Engineer: The site on this MmcQ/YjbR family DNA-binding protein from Thomasclavelia mixes exposed aromatic rings with lysines, spread over loops and strands. How does a 70-residue minibinder cover the greasy parts while satisfying the polar ones?

The target is: MQQCIDGNPYRTRILDYVAERYQSYPQFPWKSAPEHGTLKTAKGKWYGVIMHIPYRSLGIDVDGMTDVCNLKNRPEFIQELIDYKCFYPAYHMNKTYWFTILLDQKLSWKQLQELIDESYRLVSAGK

The starting binder is: QEEKISFEEFASLFMEKADDVNDKMMKLLYKLWVKHGGKKKKILKILEIIFRVAKEKGISYLKLLKRANQ

The two are predicted to dock like this:
Amino acid sequence: MQQCIDGNPYRTRILDYVAERYQSYPQFPWKSAPEHGTLKTAKGKWYGVIMHIPYRSLGIDVDGMTDVCNLKNRPEFIQELIDYKCFYPAYHMNKTYWFTILLDQKLSWKQLQELIDESYRLVSAGK
Amino acid sequence: QEEKISFEEFASLFMEKADDVNDKMMKLLYKLWVKHGGKKKKILKILEIIFRVAKEKGISYLKLLKRANQ
């Protein structure tokens, strides 16, 4: 049993956060990719997708896999956020309205939490 | 030739095009994939038609996915 606030994987922190704040319990619908989870509003609208993918899927020339989180935002903010360090063009989601966050803990938890909240608000306010 | 496509790959093509995604759409997408045995050419053609009709006629993806499963 490992209990370390700063050492917890962001995957686990995201899942705990959305369960507590939004009663959002991720679904893992792909048997071939059981580590890919969806973050949904009570109405079933997707505001996030957690994935475990190769670094090379993000264009990073490193062997191995990484956790990522896809979130929604406004297109103009996404264009400004993409830095190919923490923020990448969306993997497997619409690149106009989604973006991918590398969950390697370089982005602060506070910033990540704010992006999760914004995605939830945008999806909850939309149609 | 009976080339197959995984549900994950099929779903990603839909998700890359759709601006919004919800559970109802994904359930119907899965049913469509099962209905056609994962046969790539067949289900990609159906998806192409859905995208075209949605754009040309303004019909929602949900309604079109329902029609494709009937």
């Amino acid at each position: 049993m490992q209990q370390c606030i700063d050492g917890n994987p962001y995957r686990t922190r995201i899942l705990d956060y959305v369960a507590e704040r939004y009663q959002s319990y991720p679904q893992f619908p792909w048997k071939s990719a059981p580590e890919h989870g969806t973050l949904k509003t009570a109405k079933g609208k997707w505001y996030g997708v957690i994935m475990h993918i190769p670094y090379r899927s993000l264009g990073i020339d490193v062997d191995g896999m990484t956790d990522v989180c896809n979130l929604k935002n406004r297109p103009e903010f996404i264009q400004e956020l993409i830095d190919y360090k923490c923020f990448y063009p969306a993997y497997h989601m619409n690149k106009t309205y989604w973006f991918t966050i590398l969950l390697d803990q370089k982005l602060s938890w506070k910033q990540l939490q704010e992006l999760i909240d914004e995605s939830y608000r945008l999806v909850s306010a939309g149609k | 030739q009976e080339e197959k496509i995984s549900f994950e790959e099929f779903a990603s093509l839909f998700m890359e095009k759709a601006d919004d995604v919800n559970d109802k759409m994904m359930k119907l997408l899965y049913k469509l994939w099962v209905k056609h045995g994962g046969k790539k050419k067949k289900i990609l053609k159906i998806l192409e038609i859905i995208f075209r009709v949605a754009k040309e006629k303004g019909i929602s993806y949900l309604k079109l996915l329902k029609r494709a499963n009937q």

Analyst: It begins with helix 1 against the target's W30 and H92, and the following loop and start of helix 2 along K40, W46 and K72. All structures and binding effects here come from prediction, not laboratory measurement. Each design is compared with the parent, the best one so far.

Engineer: Does V21R, in that binder loop, help or hurt?

Analyst: It hurts predicted binding, so the parent stays. V21 rests against the target's W46, and their backbones share a hydrogen bond. With arginine, no reliable bound arrangement emerges. A long, charged side chain probably suits this aromatic spot less than compact valine does.

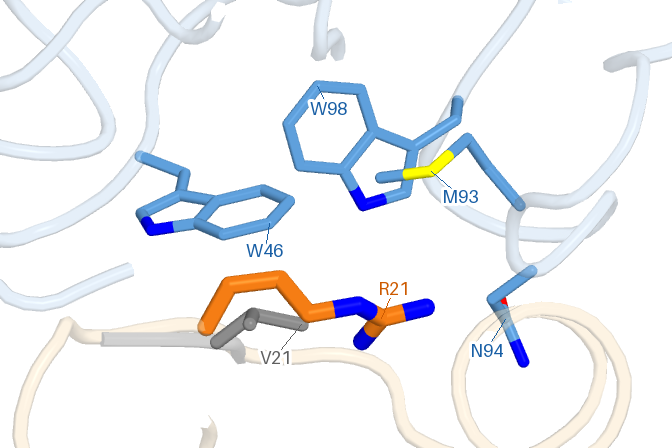
V21R near the target's W46, M93, N94 and W98, with the old side chain gray, the new one orange and target residues blue. These views use one predicted model apiece and draw its polar contacts as dashes; a bond that most other predictions lack is treated as absent in the text.

Engineer: Is N22D, next door, predicted to strengthen or weaken binding?

Analyst: Neither, and it is not kept. Both side chains lie against the target's K45. An acid beside a lysine looks attractive, but no salt bridge appears.

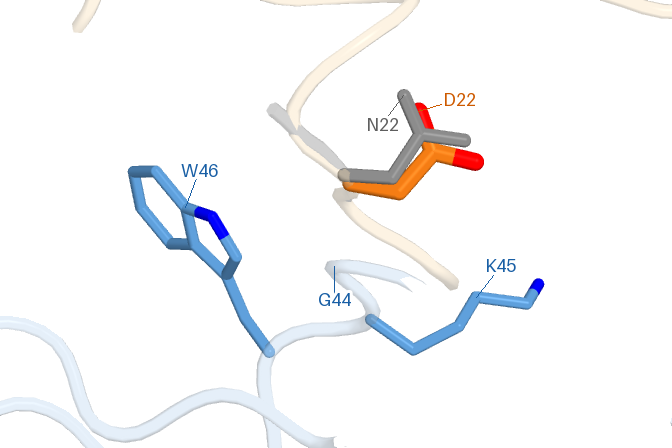
N22D beside the target's G44, K45 and W46.

Engineer: Will the target be bound less tightly after E8H/N22T/D23Q?

Analyst: Yes, less tightly in the model, so we drop it. In the parent, E8 touches the target's W30 and N22 its K45. D23, in helix 2, forms a salt bridge to the target's K40 and hydrogen bonds with G44 and W46. The variant's placement is uncertain. Losing D23's charge is a plausible cause, but the swaps cannot be separated.

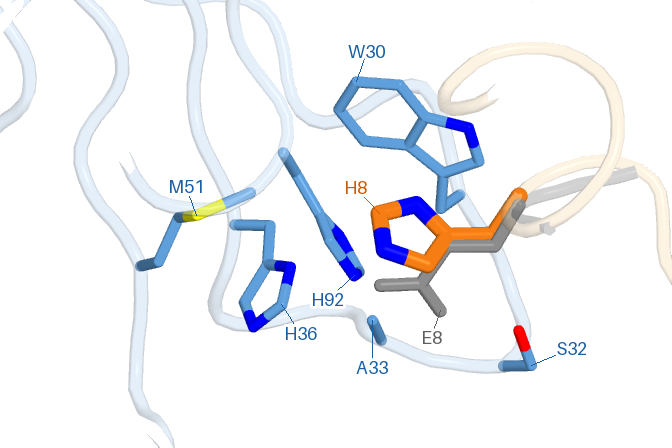
E8H laid onto the parent's pose, near the target's W30, S32, H36 and H92.

Engineer: In which direction does E8I/M15F/V21T push binding?

Analyst: Downward, by prediction, and the parent stands. M15 in helix 1 nestles among the target's W30, W46 and M93, while E8 and V21 each touch one of those tryptophans. The variant has no dependable fit. Rigid phenylalanine may not settle where flexible methionine does, and threonine makes position 21 more polar, but no single swap can be blamed.

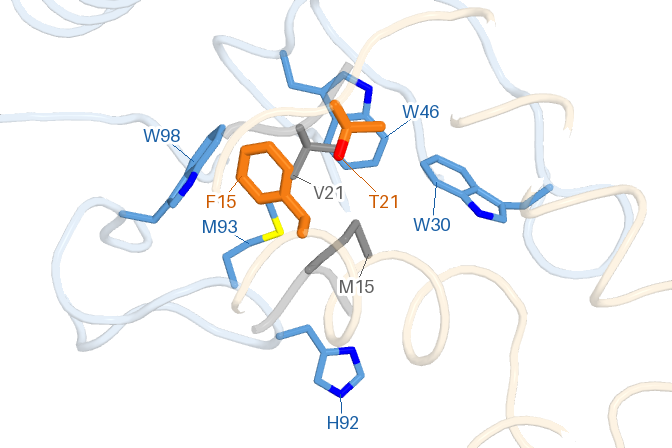
M15F and V21T among the target's W30, W46, H92, M93 and W98.

Engineer: Is F7L something I'd regret ordering, binding-wise?

Analyst: Not really; predicted binding is unchanged, and F7 stays. Leucine meets the target's W30 as phenylalanine does, suggesting this helix 1 position needs no aromatic ring.

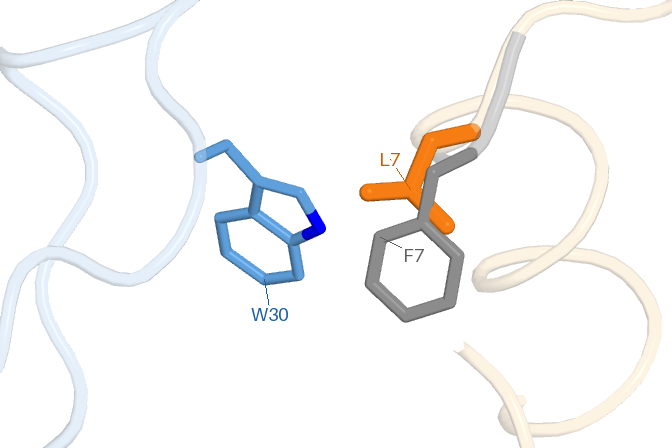
F7L next to the target's W30.

Engineer: Suppose D19E were present. Would this become a poorer binder?

Analyst: No, a better one in the prediction, and it becomes the parent. Loop residue D19 leans on the target's Y97 and hydrogen bonds through its backbone to K72. E19 keeps both and adds a backbone hydrogen bond to W98. With the charge unchanged, the extra length may let the loop sit more favorably.

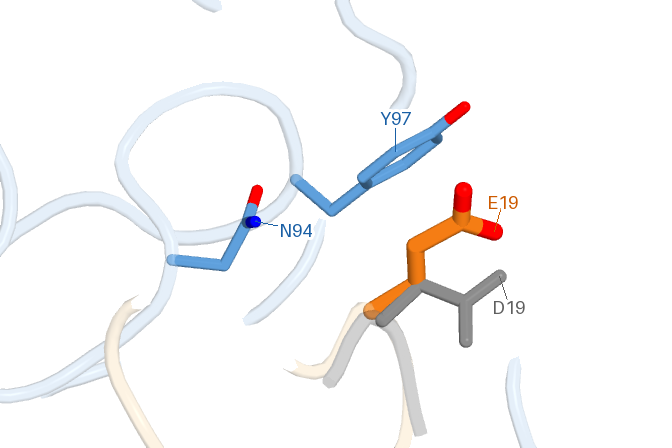
D19E near the target's N94 and Y97.

Engineer: On this parent, does N22D help or hurt?

Analyst: Neither, as modelled, so N22 remains. Here the asparagine only grazes the target's G44, K45 and W46. Aspartate settles against K45, apparently without enough effect to matter.

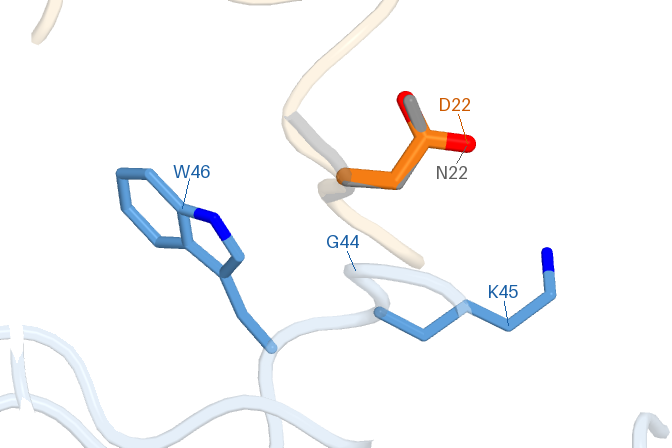
N22D alongside the target's G44, K45 and W46.

Engineer: Is E16I, in helix 1, predicted to strengthen or weaken binding?

Analyst: Predicted to weaken it, so it is set aside. E16 lies against the target's H92 and M93, with a backbone hydrogen bond to N94. Isoleucine keeps the H92 and N94 contacts but loses M93. A shorter, branched, nonpolar side chain seems a poor match here.

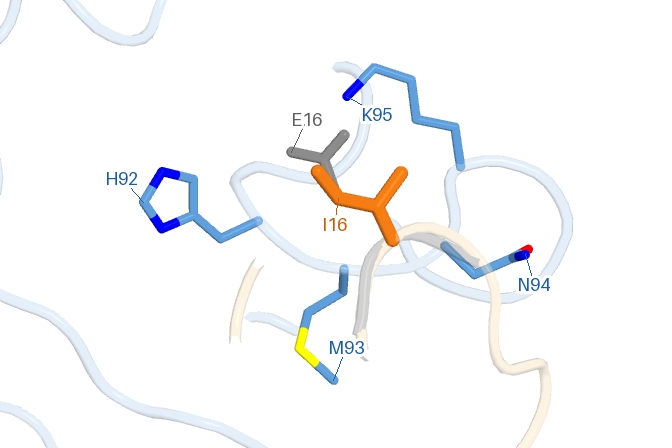
E16I near the target's H92, M93, N94 and K95.

Engineer: Will the target be bound less tightly after A18F/E19A/N22L?

Analyst: Yes, far less tightly by prediction, and we discard it. In the parent's loop, A18 brushes the target's N94, E19 engages K72, Y97 and W98, and N22 skims G44 through W46. The variant has no trustworthy placement. Added greasy bulk and the lost glutamate could each unsettle this loop, but their shares are unknown.

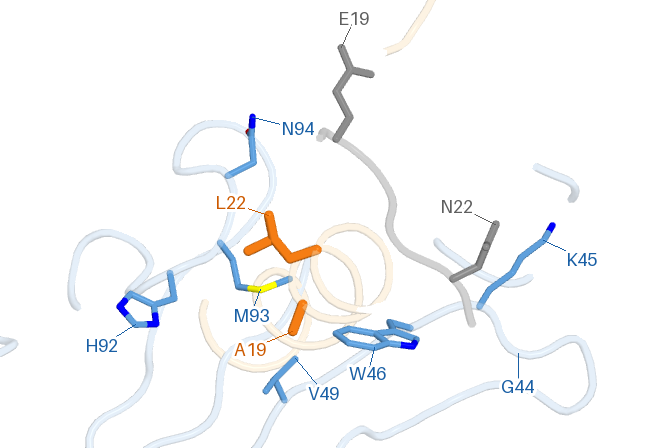
E19A and N22L laid onto the parent's pose, near the target's K45, W46, M93 and N94.

Engineer: In which direction does S12F push binding?

Analyst: Upward in the model, making it the new parent. S12 in helix 1 touches only the target's H92, whereas phenylalanine also reaches M51. Nearby, the binder's M15 regains contact with W30, and E16 gains a hydrogen bond to H92. The ring probably covers nonpolar surface that serine leaves bare.

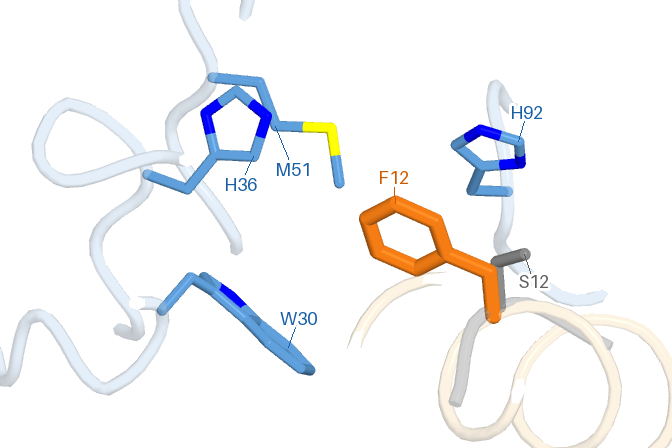
S12F among the target's W30, H36, M51 and H92.

Engineer: Is E8D/A11M/K45E something I'd regret ordering?

Analyst: No, it improves predicted binding, and all three swaps carry forward. In this parent, E8 touches the target's W30 and hydrogen bonds to S32. The shorter D8 keeps both and adds hydrogen bonds to the backbone of K31 and S32. M11 meets W30 as alanine does, with more surface to offer. The binder's position 45, in helix 3, has no lasting target contact either way. The helix 1 swaps are the likelier contributors, but neither is isolated.

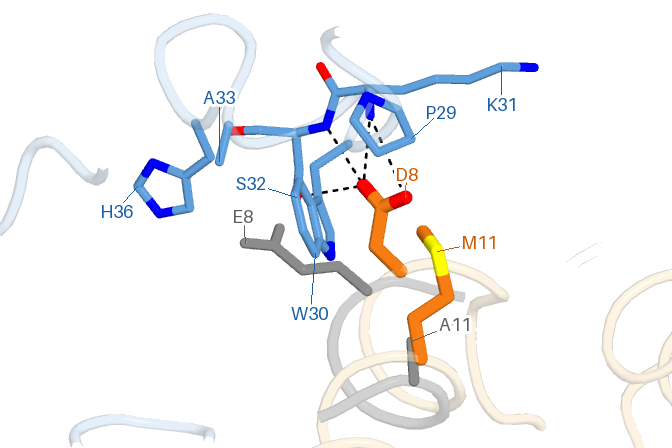
E8D and A11M near the target's P29, W30, K31 and S32.

Engineer: Suppose Q1G/E16I/L44E were present. Would this become a poorer binder?

Analyst: Yes, the model makes it poorer, and the parent is retained. Binder positions 1 and 44 make no persistent target contact before or after. I16 still touches the target's H92 but cannot form glutamate's hydrogen bond to it. That fits the earlier E16I result, though the other swaps could affect the binder's fold.

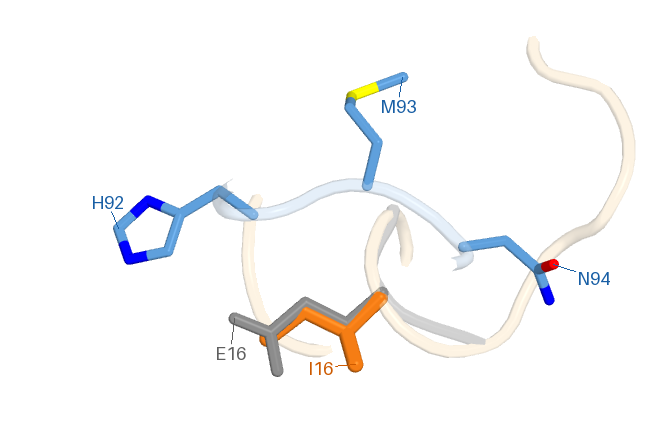
E16I beside the target's H92, M93 and N94.

Engineer: Does M26I, in helix 2, help or hurt?

Analyst: Neither, by prediction, so M26 stays. Both side chains rest on the target's W46, which seems to accept either hydrophobic shape at this spot.

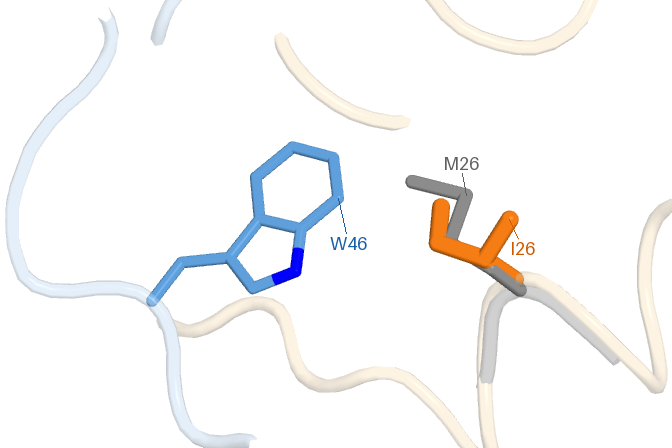
M26I against the target's W46.

Engineer: With the current helix 1, is N22D predicted to strengthen or weaken binding?

Analyst: Neither; it stays about the same and is not adopted. Both residues contact the target's K45, again without a salt bridge. The binder's M11 picks up a contact with the target's P29, with no evident benefit.

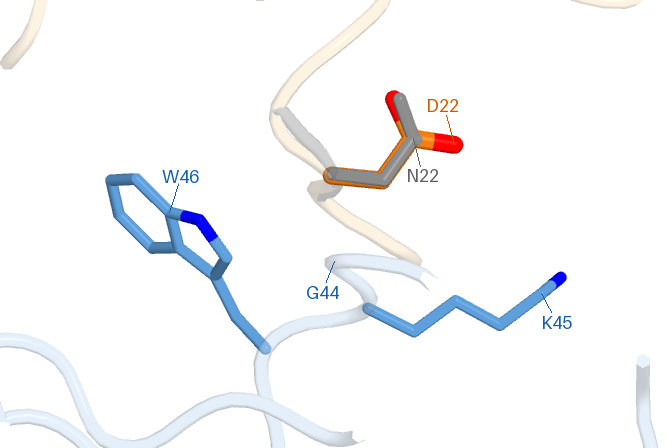
N22D near the target's G44, K45 and W46.

Engineer: Will the target be bound less tightly after K41R?

Analyst: No, about equally tightly in the model, so the parent is unchanged. This helix 3 position keeps its positive charge, and neither residue holds a contact with the target.

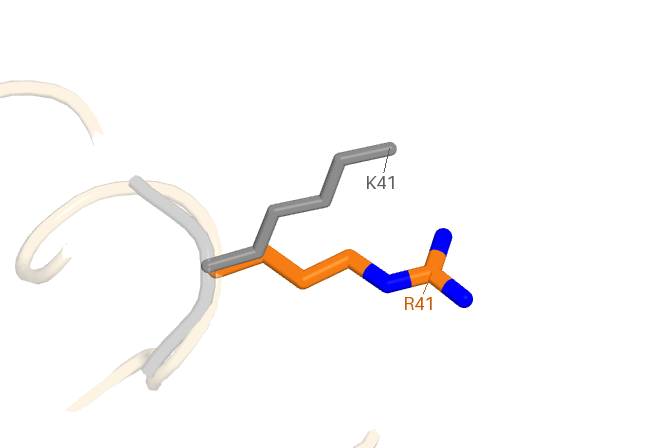
K41R, with no target residue close enough to be drawn.

Engineer: In which direction does E16Q push binding?

Analyst: Nowhere; predicted binding stays put, and E16 remains. Glutamine touches the target's H92 and hydrogen bonds to it just as glutamate does. Taken with isoleucine, this suggests that length and polarity matter here more than charge.

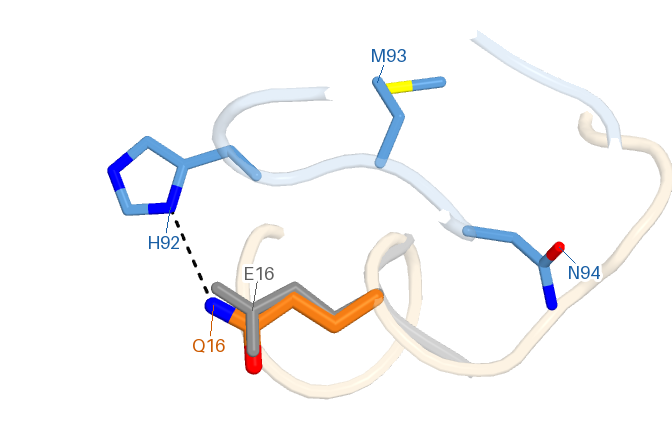
E16Q near the target's H92, M93 and N94.

Engineer: Which design comes out best overall?

Analyst: The one carrying E8D/A11M/S12F/D19E/K45E. It is predicted to bind far better than the start, with a confidently modelled interface.

Its sequence is: QEEKISFDEFMFLFMEKAEDVNDKMMKLLYKLWVKHGGKKKKILEILEIIFRVAKEKGISYLKLLKRANQ

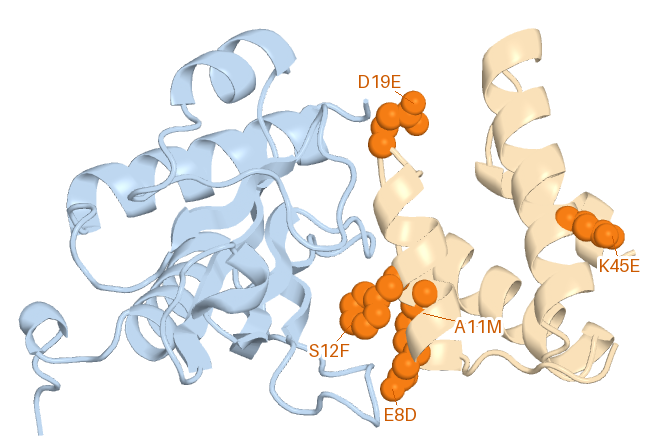
The final complex, with the target pale blue, the binder pale orange and side chains that differ from the start as orange spheres.

Engineer: So what does this target want from a binder?

Analyst: The predictions favor a hydrophobic face on helix 1. The binder's M11, F12 and M15 gather around the target's W30, with F12 also meeting H36 and H92 in the final complex, and M15 reaching W46 and M93. Compact V21 and hydrophobic residue 26 cover W46.

Around that core they favor well-placed polar groups: a short acid at binder position 8 for the target's K31–S32 backbone, glutamate or glutamine at 16 for H92, and glutamate at 19 against Y97. The binder's D20 and D23 pair with the target's K72 and K40, although neither is tested alone. Conservative swaps at binder positions 7, 22, 26 and 41 make little predicted difference.

The predictions disfavor arginine at 21 and isoleucine at 16. With less certainty, since these occur only in combinations, they also argue against replacing M15, removing the acid at 19 or 23, or crowding the binder's loop with large hydrophobic side chains.